Editing a minibinder against gluconolactonase

The target is gluconolactonase from Acetobacteraceae, possibly a single domain of it.

Target sequence: MVAFSRSLPSRFLPPRHPLRFRFRAISAVASLALLAHAAPARASHERPWVADTEGAQVVATIDLPEARRWKQALPLKNNRIVLLCDATEQGVGSANDCLMSLSADQNSKPVASPLTLIWPDGGTEPHVNTSLSPVALAYGTDGTLWLLDGGADKAAPRLIRFDPTSGRVLQTQEIPAEGYTPQSRFTAFAVHGDMAYLADDGGIALTVLDLKRHAATRFFAGYPTARGHVPLTIDGHSVPGKDGHPLTRDLAYLALETNGQWLYELAPTGPIYRLSADLLNDPSVTPSELMEGVTQWRGTPTVSGITIDDKATLYLTDISEGRVLSFDTARHPHILLSSHELVGAGMPQWVPGEAGHSTTGAGELYIPVGSKLLRIALP

Starting minibinder: MKKTPEEKYEIKEELIFLKDQMEMFTRFAIFPAENGNKDFDFERMKRKFKELYEEYLYYKKKFLE

No experiment stands behind the structures or binding outcomes described here; all are computed predictions.

The first candidate carried E13D+F49Y, and its predicted effect on binding was favorable. In the binder's first helix, Glu13 had formed a salt bridge with target Arg298, and the shorter aspartate paired with target Arg331 instead. In the second helix, Phe49 had no stable partner, whereas tyrosine rested against target Leu32, a suitable neighbor for an aromatic ring. The binder also shifted on the target, and neither edit could be credited alone. Both were kept in what became the current lead.

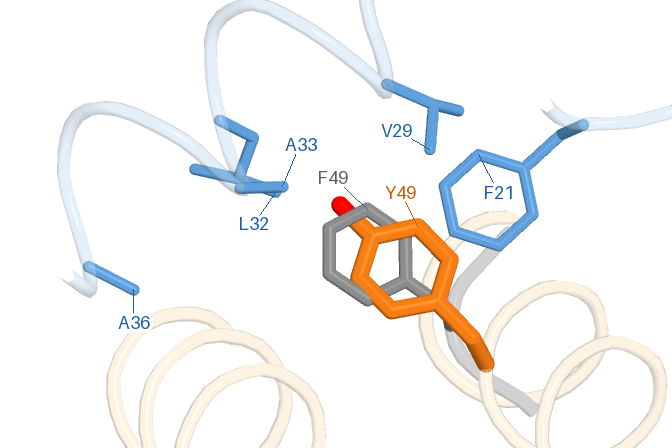
F49Y near target Leu32, Ala33 and Ala36, with the old side chain in gray, the new one in orange and target residues in blue. Throughout, dashed lines are the polar contacts of just the one model drawn; the discussion ignores those that don't recur across predictions.

M45A+K46E probably impaired binding, going by the prediction. Met45, in the binder's second helix, had lain against target Ser288 and Glu292, while alanine only grazed Glu292. Neighboring position 46 made no lasting contact as lysine or glutamate. Lost packing at 45 was the likelier cause, though the pair could not establish that. The current lead stayed.

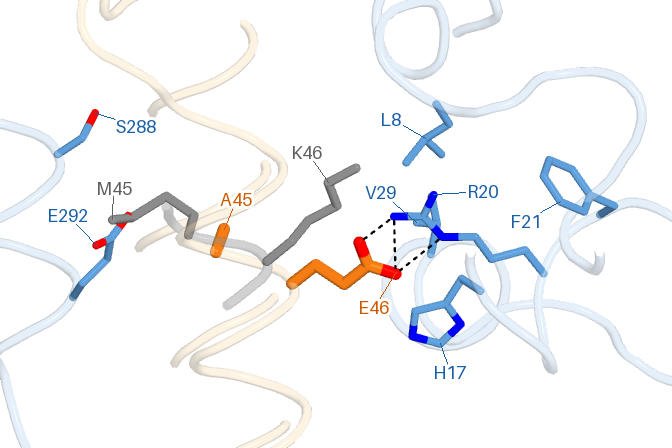
M45A+K46E, with target residues including Arg20, Ser288 and Glu292.

Next came M45A alone. Predicted outcome: loss of affinity. Alanine kept neither of methionine's contacts with target Ser288 and Glu292, and the binder shifted. This edit was therefore enough to do harm. Methionine's long, flexible chain can cover the carbon portions of polar residues, which a methyl group presumably could not reach. Met45 was retained.

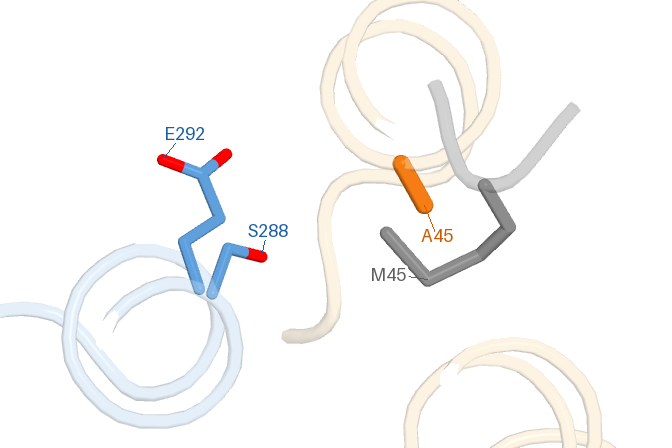
M45A beside target Ser288 and Glu292.

For Q21N+F31W+P32H, the computed effect on binding was favorable. All three edits lay in the binder's first helix. Asn21 kept glutamine's hydrogen bond to the backbone of target Gln296, lost the one to Val294, and packed against Gln296 instead of Thr295. Phe31 had touched target Leu19, Ala33 and His37, but in the shifted complex Trp31 lay against target Tyr223. Pro32 had no steady partner, whereas His32 both packed against Tyr223 and hydrogen-bonded to it.

An exposed tyrosine offers a ring face and a hydroxyl, so aromatic and polar partners plausibly suited it. Removing proline may also have steadied the helix. The contributions could not be separated, and all three edits joined the current lead.

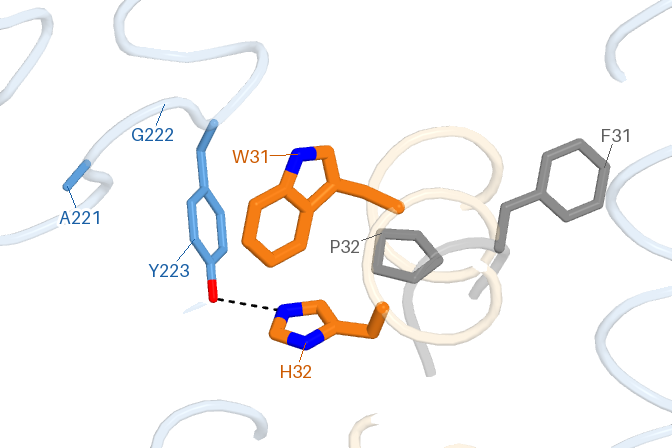
F31W and P32H near target Ala221, Gly222 and Tyr223, with the old binder overlaid on the new pose.

E10N+E23M was predicted to make little difference to binding. Glu10, early in the binder's first helix, had a salt bridge with target Arg47 and a hydrogen bond and packing with target His332. Asparagine made only a hydrogen bond to Arg47. Farther along, Glu23 had brushed target Ala39 and Arg42, and methionine found no steady partner. The Glu10 contacts thus seemed dispensable in this pairing. Neither edit was kept.

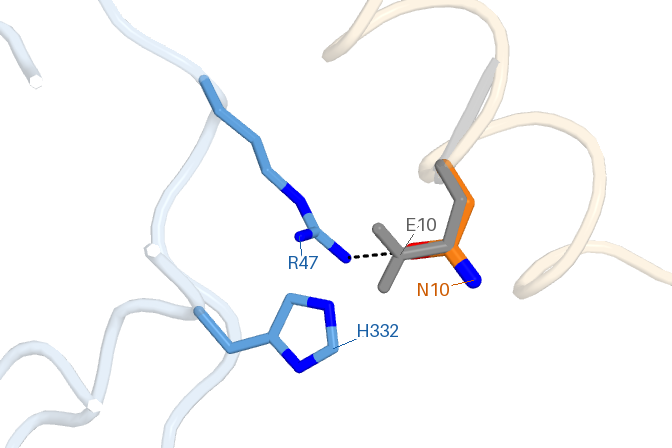
E10N with target Arg47 and His332, the old binder overlaid on the new pose.

Then came F17A+D41E. Predicted outcome: a large loss of affinity. Phe17, in the binder's first helix, had covered target Thr295 and Arg331, but alanine only skimmed Arg331. In the binder's loop, Asp41 had lightly touched target Ser288, and glutamate hydrogen-bonded to it. Yet the neighboring binder residue Phe40 lost its packing against target Pro287 and Ser288. Removing the ring, disturbing the loop, or both could have explained the drop. The pair was discarded.

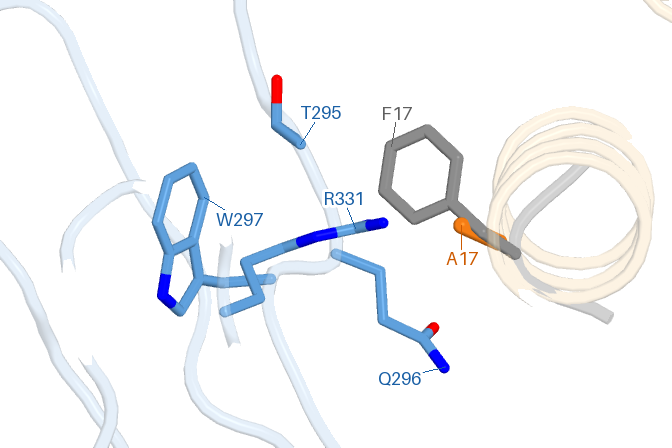
F17A near target Thr295, Gln296, Trp297 and Arg331.

F28V had a favorable predicted effect on binding. Phe28, in the binder's first helix, had touched target Tyr223, Thr225, Met291 and Val294. Valine kept only Tyr223 and Met291, but the binder resettled: its Met24 and Phe25 now reached target Met291, and its Ile16 reached target Arg47. Binder Glu10 lost its salt bridge to Arg47, and Phe40 left Met291. A smaller hydrophobic side chain may have let the surrounding helix fit better, even while touching less itself. This single edit was carried into the current lead.

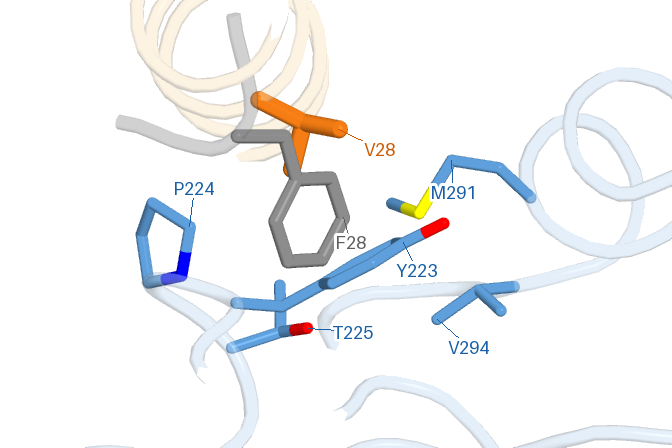
F28V among target Tyr223, Pro224, Thr225, Met291 and Val294.

E34W probably left binding about the same in the model. Glu34, near the end of the binder's first helix, had just reached target Pro18, and tryptophan packed against target Phe12. Meanwhile binder Ile16 lost target Arg47, and binder Glu51 moved away from the like charge of target Glu292. These exchanges brought no evident net benefit, and the edit was dropped.

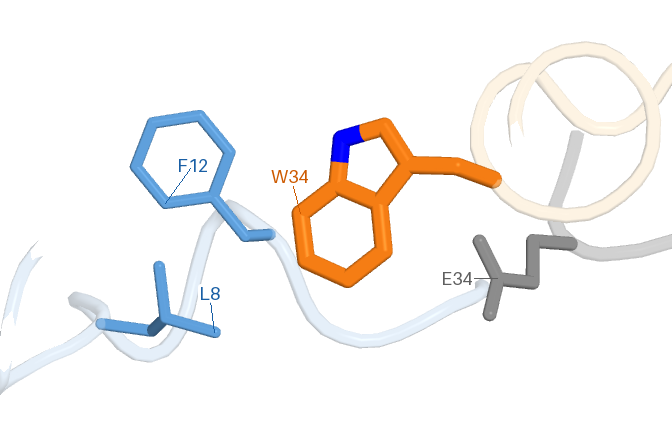
E34W with target Leu8 and Phe12.

The next candidate was E23N+K46E. Predicted outcome: essentially no change in affinity. In the binder's first helix, position 23 traded a faint contact with target Ala39 for one with Arg42. In the second, Glu46 grazed target Ser31, Leu32 and Leu35, where lysine had no steady contact. Both positions appeared peripheral, consistent with M45A having driven the earlier loss. The current lead was unchanged.

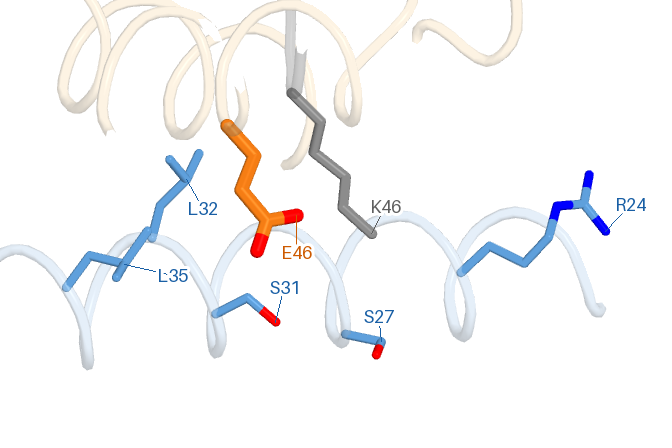
K46E near target Ser31, Leu32 and Leu35.

For F17L+K19R, the computed effect on binding was roughly neutral. In the binder's first helix, Leu17 kept phenylalanine's contact with target Arg331 and exchanged Thr295 for Leu8 and Phe12. Arg19 packed against target Arg42, where lysine had only brushed Ala39. Binder Asp13 and Glu14 both lost their salt bridges to Arg331. Set beside the alanine candidate, this suggested that position 17 needed hydrophobic bulk more than a ring, although both tests included a second edit. Neither change was adopted.

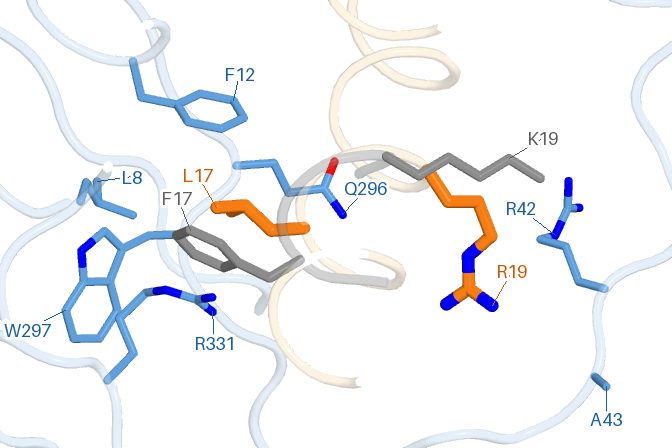
F17L+K19R with target residues including Leu8, Phe12, Arg42 and Arg331.

E23M alone was expected to leave binding much as it was. Glutamate had brushed target Ala39, and methionine did no more with Ala36. As the binder shifted, target Arg47 swapped its salt bridge from binder Asp13 to Glu10. Position 23 apparently offered too little contact for a hydrophobic side chain to pay off, and Glu23 stayed.

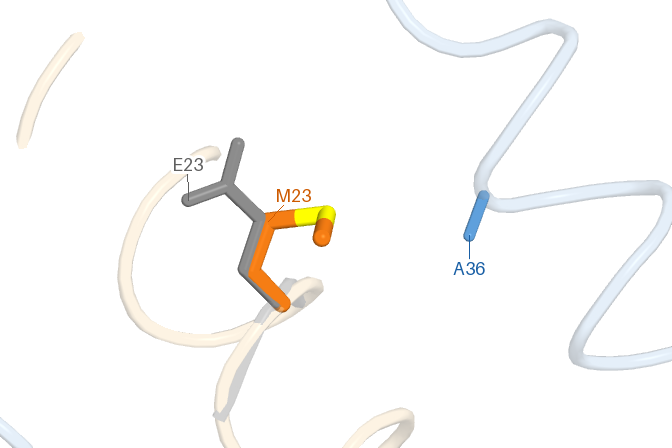
E23M beside target Ala36, with the old binder overlaid on the new pose.

Y9Q+E43D followed. Predicted outcome: no appreciable change in affinity. Tyr9, in the binder's first helix, had skimmed target Pro48, His332 and Pro333, while glutamine skimmed Arg47. In the second helix, Asp43 grazed target Ala25 and Ala28, where glutamate had no stable partner. Binder Glu6 and Glu10 gained salt bridges with Arg47, while Asp13 lost its bridge to target Arg331. The acidic residues seemed able to trade partners at little cost. The current lead was retained.

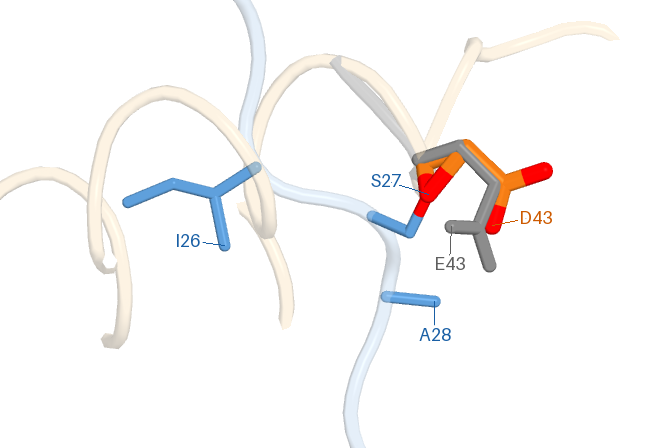
E43D near target Ile26, Ser27 and Ala28, with the old binder overlaid on the new pose.

The predicted effect of Y9W+F42R on binding was about nil. Trp9 turned tyrosine's light contacts into packing against target Glu46, Arg47 and Pro48. In the binder's second helix, Phe42 had rested on target Ala25, and arginine made no steady contact. A gain may have offset a loss, or neither may have mattered much. Both edits were left out.

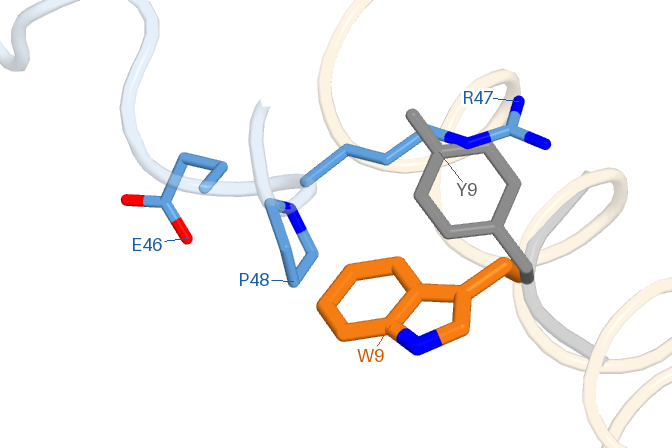
Y9W with target Glu46, Arg47 and Pro48, the old binder overlaid on the new pose.

D41S+Y49P probably impaired binding severely, according to the prediction. In the binder's loop, Ser41 formed a backbone hydrogen bond with target Ser288, which aspartate had only grazed. Tyr49 had packed against target Leu35, and proline lost that contact. Proline also lacks the amide hydrogen a helix relies on, so it may have distorted the second helix close to binder Met45. That was a plausible cause, but the loop edit could not be ruled out. The pair was not kept.

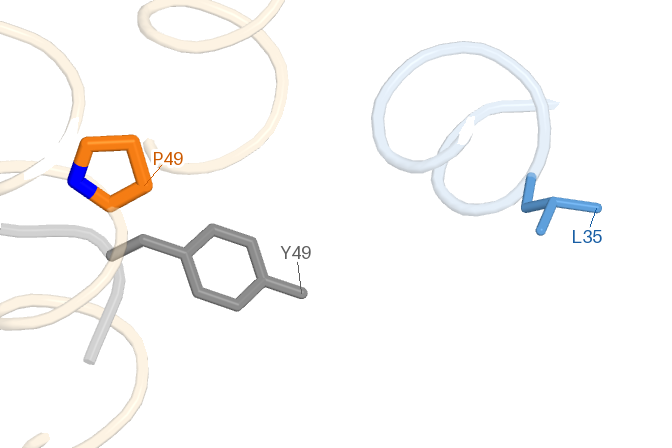
Y49P beside target Leu35.

The best design overall was the F28V candidate, which carried E13D+Q21N+F28V+F31W+P32H+F49Y. It was predicted to bind far better than the starting minibinder, with a confidently modelled interface.

Final sequence: MKKTPEEKYEIKDELIFLKDNMEMFTRVAIWHAENGNKDFDFERMKRKYKELYEEYLYYKKKFLE

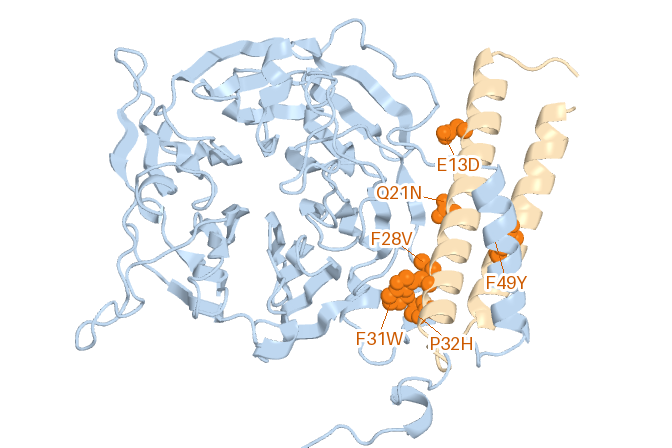
The final complex, with the target in pale blue, the binder in pale orange and the side chains that differ from the start as orange spheres.

For this target, the predictions favor a first helix with a hydrophobic face: a bulky residue at 17 against target Thr295 and Arg331, Met24 and Phe25 around target Met291, and valine rather than phenylalanine at 28. They favor Trp31 and His32 around target Tyr223, and Asn21 bonded to the backbone of target Gln296, though these three were tested only together. Acidic residues at binder positions 10, 13 and 14 complement target His332, Arg47 and Arg331, but no single pairing appeared essential.

In the second helix, the predictions favor the long side chain of Met45 over target Ser288, Met291 and Glu292, with Tyr49 against target Leu35. Binder Arg44, never edited, bridges target Glu289 and Glu292, and Phe40 in the loop rests on target Pro287 and Ser288. The clearest thing to avoid is alanine at 45. Alanine at 17 and proline at 49 also look risky, as does replacing Asp41, which changed in both of the candidates with large predicted losses. Edits at the binder's margins, at positions 9, 23, 34, 43 and 46, brought no predicted gain.